# Minibinder mutants against a cytokinin riboside 5'-monophosphate phosphoribohydrolase

The target is cytokinin riboside 5'-monophosphate phosphoribohydrolase from Bacillota.

Target sequence: MNITVYCGSKFGNQPHYRKDAEALGTWIGKNGHRLIYGGGWTGLMGAVSNAALKAGGEVYGIIPEFLKEIELAHDGLTKTVTVKTMAERKTIMRDEGDFFIALPGGPGTIEEITEIISLRKLHRHNKPAVFYNSDHFYDSVRDLYREMVTQGFLDQATFDTIVFADNLEAIYREIEREIAKRSRQ

Starting binder sequence: DLEEELRELEEEAMEYYEELEEALEAYEASGGDEEYYYQIVRTRREFRKLLKRINRLEFEIERNA

Here is the predicted structure of the unmutated complex.
Amino acid sequence: MNITVYCGSKFGNQPHYRKDAEALGTWIGKNGHRLIYGGGWTGLMGAVSNAALKAGGEVYGIIPEFLKEIELAHDGLTKTVTVKTMAERKTIMRDEGDFFIALPGGPGTIEEITEIISLRKLHRHNKPAVFYNSDHFYDSVRDLYREMVTQGFLDQATFDTIVFADNLEAIYREIEREIAKRSRQ
Amino acid sequence: DLEEELRELEEEAMEYYEELEEALEAYEASGGDEEYYYQIVRTRREFRKLLKRINRLEFEIERNA
């Protein structure tokens, strides 16, 4: 499967953010999946992509031409897809993915994974979206989505499709569940 | 020491990368506002200087290993 990982260009303030990104990348590569990501070499982007490559996995990076021209593109990737704009980057990362994971990150990470959820609500796809809820990082996001349901802005069925994974094993189980689901179709 | 200096420079590079992505997104969202264009140009220039420093430091560390 094509697994899109949304993550930032920084490591965050805890060592386990990097270690988890590396473990996720390793697992993706070892299990024959393709990593789709933002194409950068810094922070969690670098951590997940380098680990997937070291594990023998395919890694596709989607990067704006402007960032590529200033040497911000990861030069070791299996494939680099160059786009003209940040908007196209988000579109390609979304459209190429079969399964979506948000690592702990900033507002851009939230924007990207929230678009997947929004499009699923609109029935534009049925692809899984998972928040990696490391150390309760995304508890507040889950609480906000729950409040949207309570206040009548989000249906319960859509909320029930959003996964908040407390550990990497939970993510791996969701990926295996999706593979099994697709093999029955 | 040299490895601590490298770590500090790499942290600075991560800050510039984030700033460049945010400025590029803001430039697009604004329809080409020149304030964001100048921010991108300034940050790109500083980032390139930083990369040169990082490359020199990495070479020095490798030579002393």

All structures and binding effects described here are computed, and none is measured.

## E25D + E28S

Against the starting design, the E25D + E28S mutant loses heavily on predicted affinity. In the binder's first helix, E25 originally forms a salt bridge with target K90, while E28 rests against target T85 and M86 and hydrogen-bonds to the backbone of M86 and A87. Shorter side chains may fall short of these partners, but the mutant cannot be placed reliably on the target. The starting sequence remains the working design.

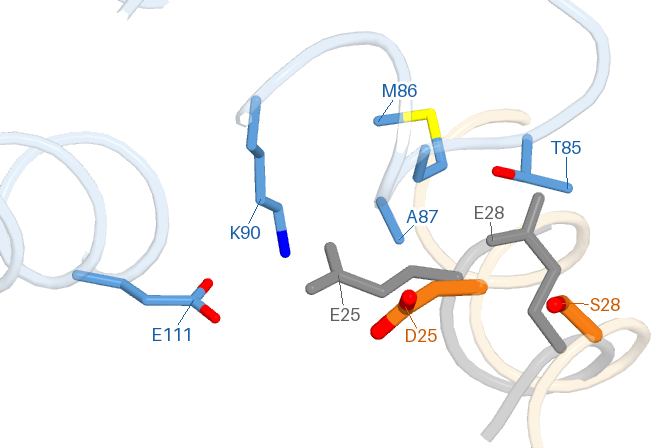
E25D and E28S near target T85, M86, A87, K90 and E111, with old side chains in gray, new ones in orange and target residues in blue. The close-ups each come from a single predicted structure, whose polar contacts are dashed; the description keeps to bonds found in a majority of the models.

## Y17M + E18D + E28W + R44V

After Y17M + E18D + E28W + R44V, the binder is expected to bind far more loosely. The mutations replace the tyrosine lying against target S9, G40, M45 and L72, shorten the acid paired with target K10, put a bulky ring at position 28, and remove the second-helix arginine that touches target I70. No dependable binding mode emerges, and the loss cannot be assigned to any one change. None is kept.

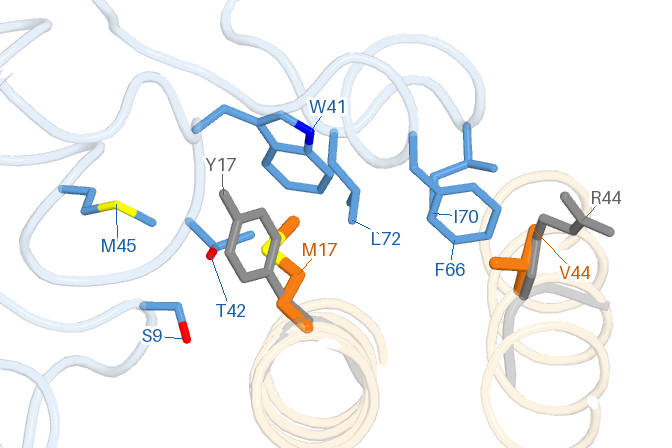
Y17M and R44V, overlaid on the earlier design's pose, with target S9, W41, T42, M45, F66, I70 and L72.

## M14Q + E21D + L24M + R48I

In the calculations, M14Q + E21D + L24M + R48I appears to compromise binding severely. Beforehand, binder M14 contacts target K10, F11 and T42, E21 pairs with target R89, and L24 sits against target P64, F66 and M86. Binder R48 only grazes target E69 and I70. Disturbing several sites together may be too much, although the mutant's placement is too uncertain to show which matters. The working design is unchanged.

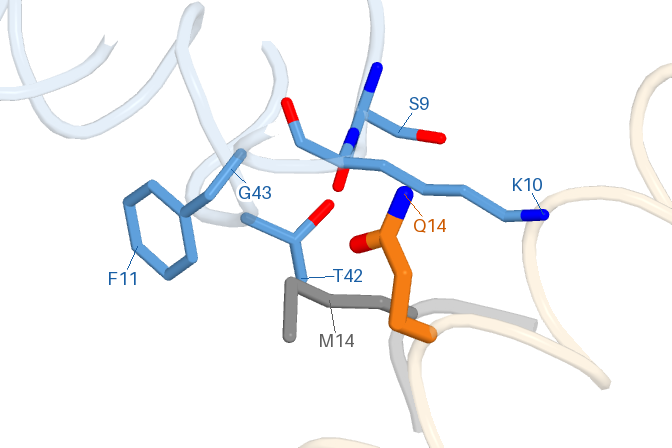
M14Q, overlaid on the earlier design's pose, with target S9, K10, F11, T42 and G43.

## M14G

Against the working design, the M14G mutant wins on predicted affinity. The methionine's contacts with target K10, F11 and T42 give way to a hydrogen bond between the glycine backbone and target S9. Glycine usually destabilizes a helix, but here the missing side chain may let the helix approach the target loop more closely. The gain comes despite other losses, including binder E15's salt bridge to K10 and L24's contact with target F66. M14G is carried forward.

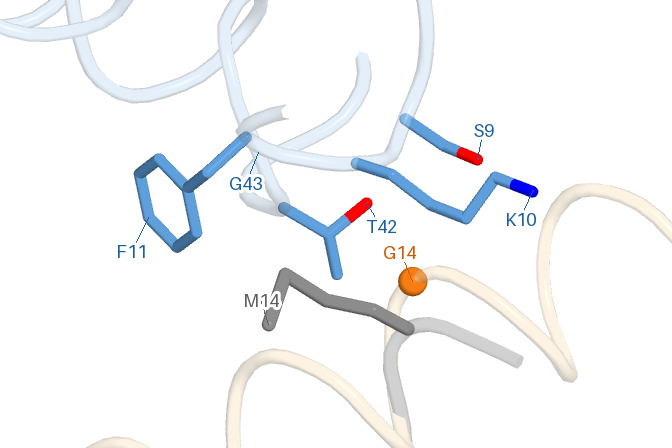
M14G beside target S9, K10, F11, T42 and G43.

## E18D + L24F + L50V + L51K

After E18D + L24F + L50V + L51K, the binder is predicted to bind much more tightly. Where leucine 24 touches target P64 and M86, the larger phenylalanine also reaches F66 and L67, plausibly filling this hydrophobic patch better. Binder D18 keeps the salt bridge to target K10 and adds a hydrogen bond to S9.

On the second helix, K51 replaces a simple contact with target E71 by a salt bridge and lies against target W41. Position 50 has no lasting contact before or after. Binder E10 also gains contacts with target F11 and R18. The credit cannot be divided, and all four mutations enter the working design.

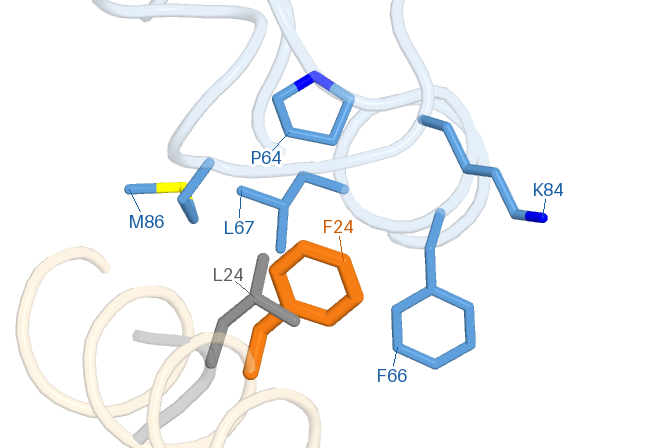
L24F among target P64, F66, L67, K84 and M86.

## E10Y + L20N + E28K + K51H

By computation, E10Y + L20N + E28K + K51H appears to weaken binding drastically. The set removes the charges that pair binder E10 with target R18 and binder K51 with target E71. It also puts a polar amide where L20 meets target I70 and L72, and reverses the charge at position 28. Any of these could be costly, and no trustworthy complex is available to separate them. The set is discarded.

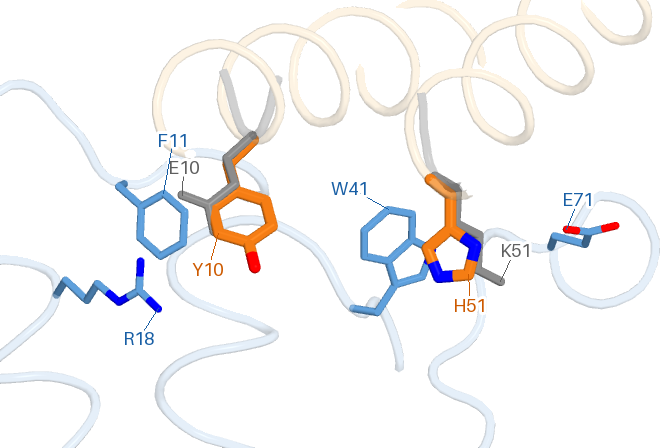
K51H and E10Y, overlaid on the earlier design's pose, with target F11, R18, W41 and E71.

## G14Q

Against the working design, the G14Q mutant loses by a wide margin on predicted affinity. Glutamine touches target S9, K10 and F11 and hydrogen-bonds to the F11 backbone, but the glycine's backbone bond to S9 disappears, as does binder E15's packing against K10. Since glycine also outperforms methionine, close approach to this loop seems more valuable than extra side-chain contacts. G14 stays.

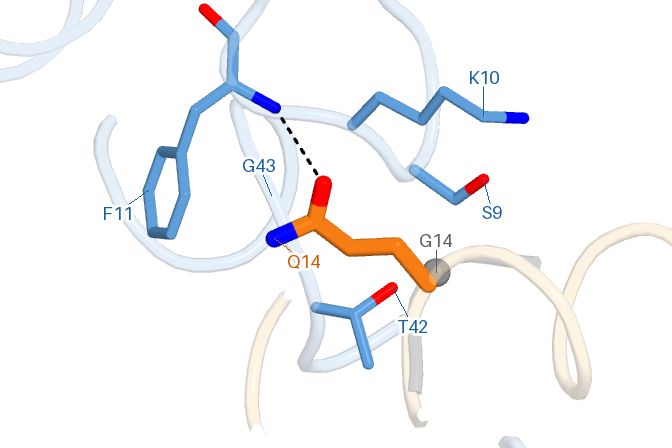
G14Q beside target S9, K10, F11, T42 and G43.

## K51R

After K51R, the binder is expected to bind about as before. Arginine keeps the positive charge and the contact with target W41 but lacks the lysine's salt bridge to target E71. That particular pairing may therefore contribute little. The working design retains K51.

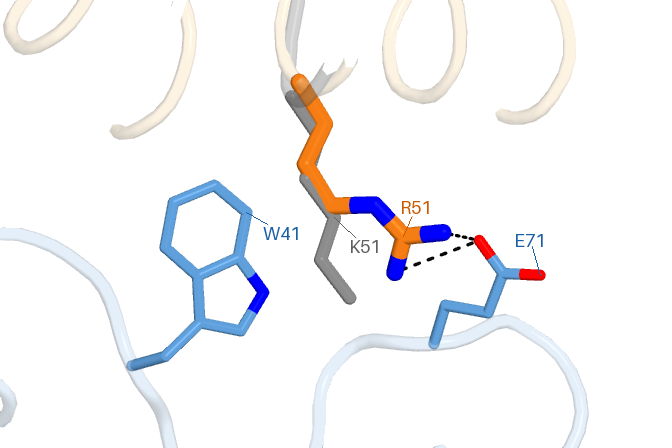
K51R with target W41 and E71.

## E15Q + F24M

In the modelling, E15Q + F24M appears to compromise binding. Neutral Q15 gives up the salt bridge to target K10 and hardly reaches that residue. M24 still touches target F66 and M86 but loses P64 and L67, while binder Y17 shifts toward L67 and away from target G40 and T42. Both the lost charge and the poorer coverage of the patch could contribute. Neither mutation is kept.

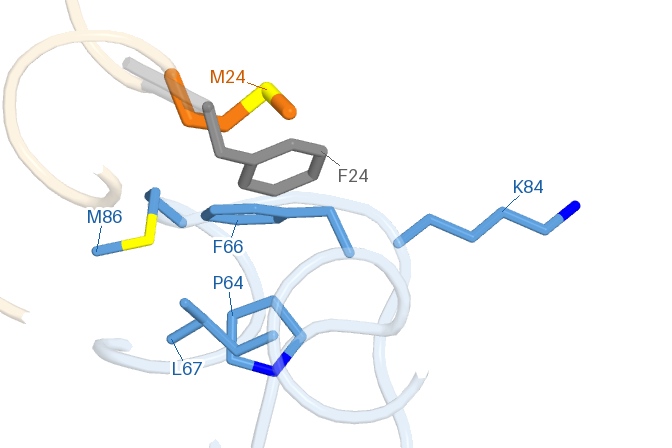
F24M among target P64, F66, L67, K84 and M86.

## E15D

Against the working design, the E15D mutant comes out ahead on predicted affinity. Like glutamate, aspartate lies against target K10 and forms a salt bridge with it. The difference appears one helical turn away, where binder E11 now engages K10 too. The shorter acid may leave room for both residues to share the lysine. E15D is carried forward.

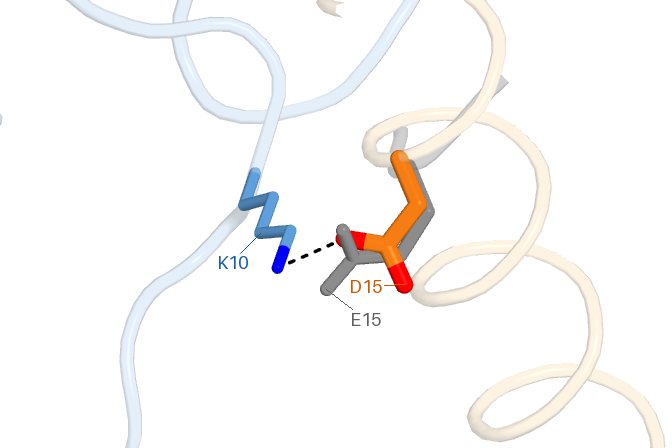
E15D with target K10.

## K51R

After K51R in this background, the binder's predicted affinity is again essentially unchanged. Arginine keeps the contact with target W41 and this time forms salt bridges with both E71 and D75 of the target. The additional pairing brings no evident benefit, perhaps because water competes for these charges. K51 remains.

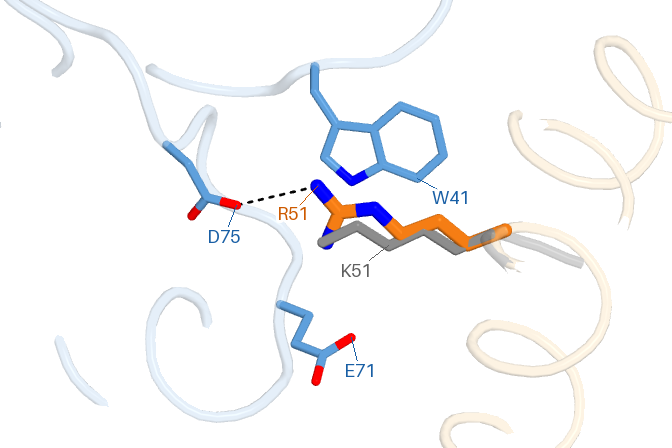
K51R with target W41, E71 and D75.

## R44K

In the calculations, R44K appears to reduce binding. Both side chains are positive and both rest on target I70, so the contacts do not explain the decline. The working design keeps R44.

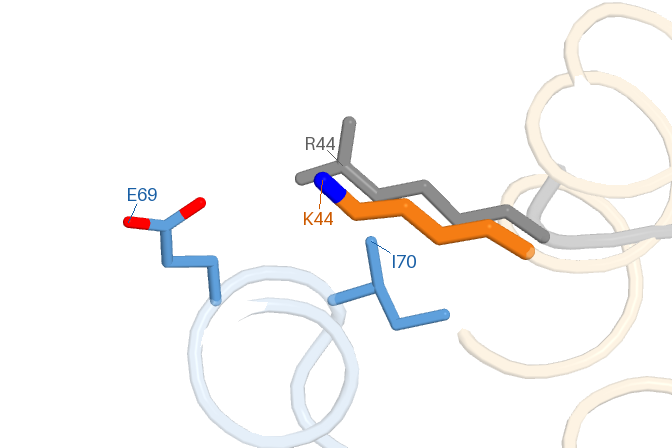
R44K near target E69 and I70.

## F24E

Against the working design, the F24E mutant falls far behind on predicted affinity. Glutamate retains the contact with target F66 but loses P64, L67 and M86, and binder L20 slips off target I70 and L72 toward L67. A carboxylate is costly to shield from water and probably suits this nonpolar patch poorly. F24 stays.

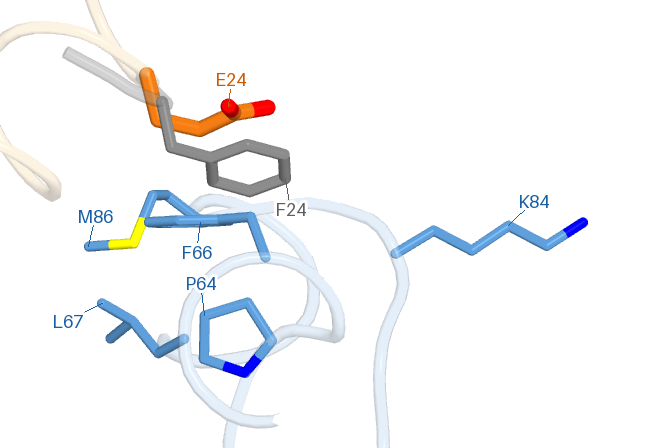
F24E among target P64, F66, L67, K84 and M86.

## E11L + F24Y

After E11L + F24Y, the binder is expected to bind much more loosely. L11 forfeits the salt bridge to target K10 and finds no stable partner. Y24 preserves the phenylalanine's contacts and adds a hydrogen bond to the backbone of target K84, yet binder E28 loses its bond to the target M86 backbone and K51 its pairing with target E71. The missing acid, a shift caused by the hydroxyl, or both could be responsible. Neither mutation is kept.

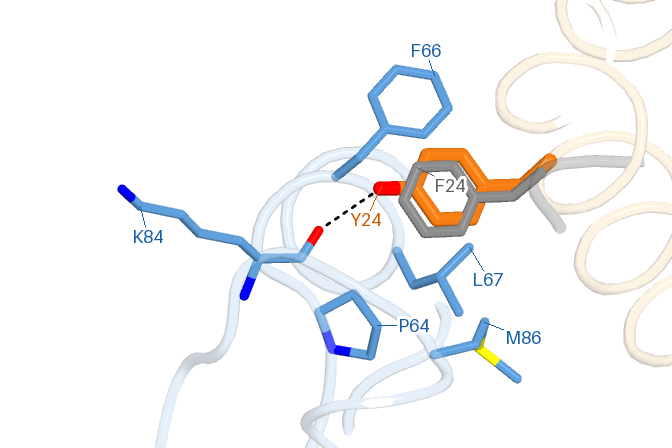
F24Y among target P64, F66, L67, K84 and M86.

## Y27W + E28Q

By computation, Y27W + E28Q appears to boost binding. Binder position 27 makes no persistent target contact with either ring. Q28 exchanges the glutamate's contacts with target T85 and the M86 backbone for a hydrogen bond to the K84 backbone, and binder E25 loses its salt bridge to target K90. An amide can donate a hydrogen bond to a backbone carbonyl, which may suit this site, but an indirect effect of W27 cannot be excluded. Both mutations are kept.

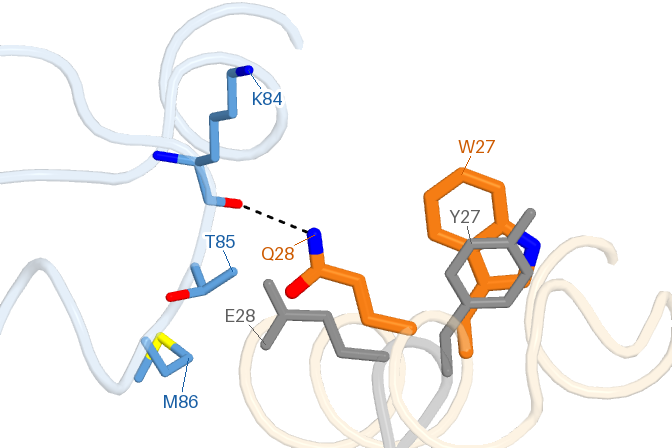
E28Q and Y27W near target K84, T85 and M86.

## Final design and target preferences

The best design overall carries M14G + E15D + E18D + L24F + Y27W + E28Q + L50V + L51K. Its interface is modelled with confidence, and its predicted binding is far stronger than that of the starting design.

Final binder sequence: DLEEELRELEEEAGDYYDELEEAFEAWQASGGDEEYYYQIVRTRREFRKVKKRINRLEFEIERNA

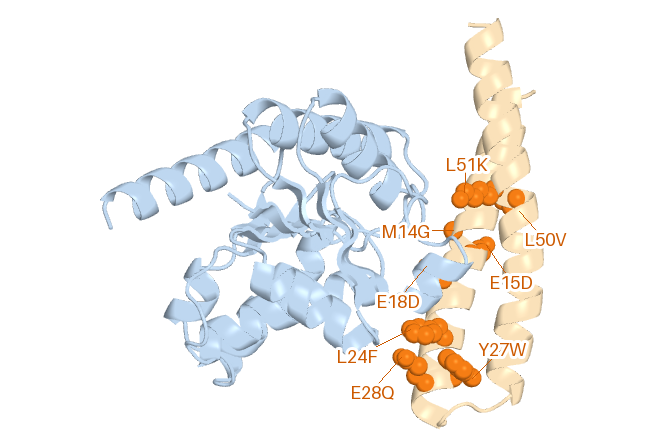
The final complex, with the target in pale blue, the binder in pale orange and side chains that differ from the start as orange spheres.

At the target's S9–F11 loop, the predictions favor glycine at binder position 14 over methionine or glutamine, with acids around it. Binder E11 and D15 pair with target K10, D18 hydrogen-bonds to S9, and E10 pairs with R18. Aspartate is preferred to glutamate at position 15.

On the patch formed by target P64, F66, L67 and M86, the predictions favor phenylalanine at binder position 24. A charge there is strongly disfavored, and methionine and tyrosine appear only in poorer combined mutants. Nearby, binder Y17 lies against target G40, T42, M45 and L72, L20 covers I70 and L72, and E21 pairs with R89, although none of these is tested alone. Glutamine at binder position 28, accompanied by W27, is favored beside the target K84 backbone.

On the second helix, binder I40, F47 and I54 supply nonpolar contacts, and R48 and K51 pair with target E71. Arginine is favored over lysine at position 44, whereas either serves at 51. Overall, the predictions argue against crowding the S9 loop, stripping the acids around target K10, or placing a charge in the hydrophobic patch, and an added hydrogen bond or salt bridge does not by itself signal a better design.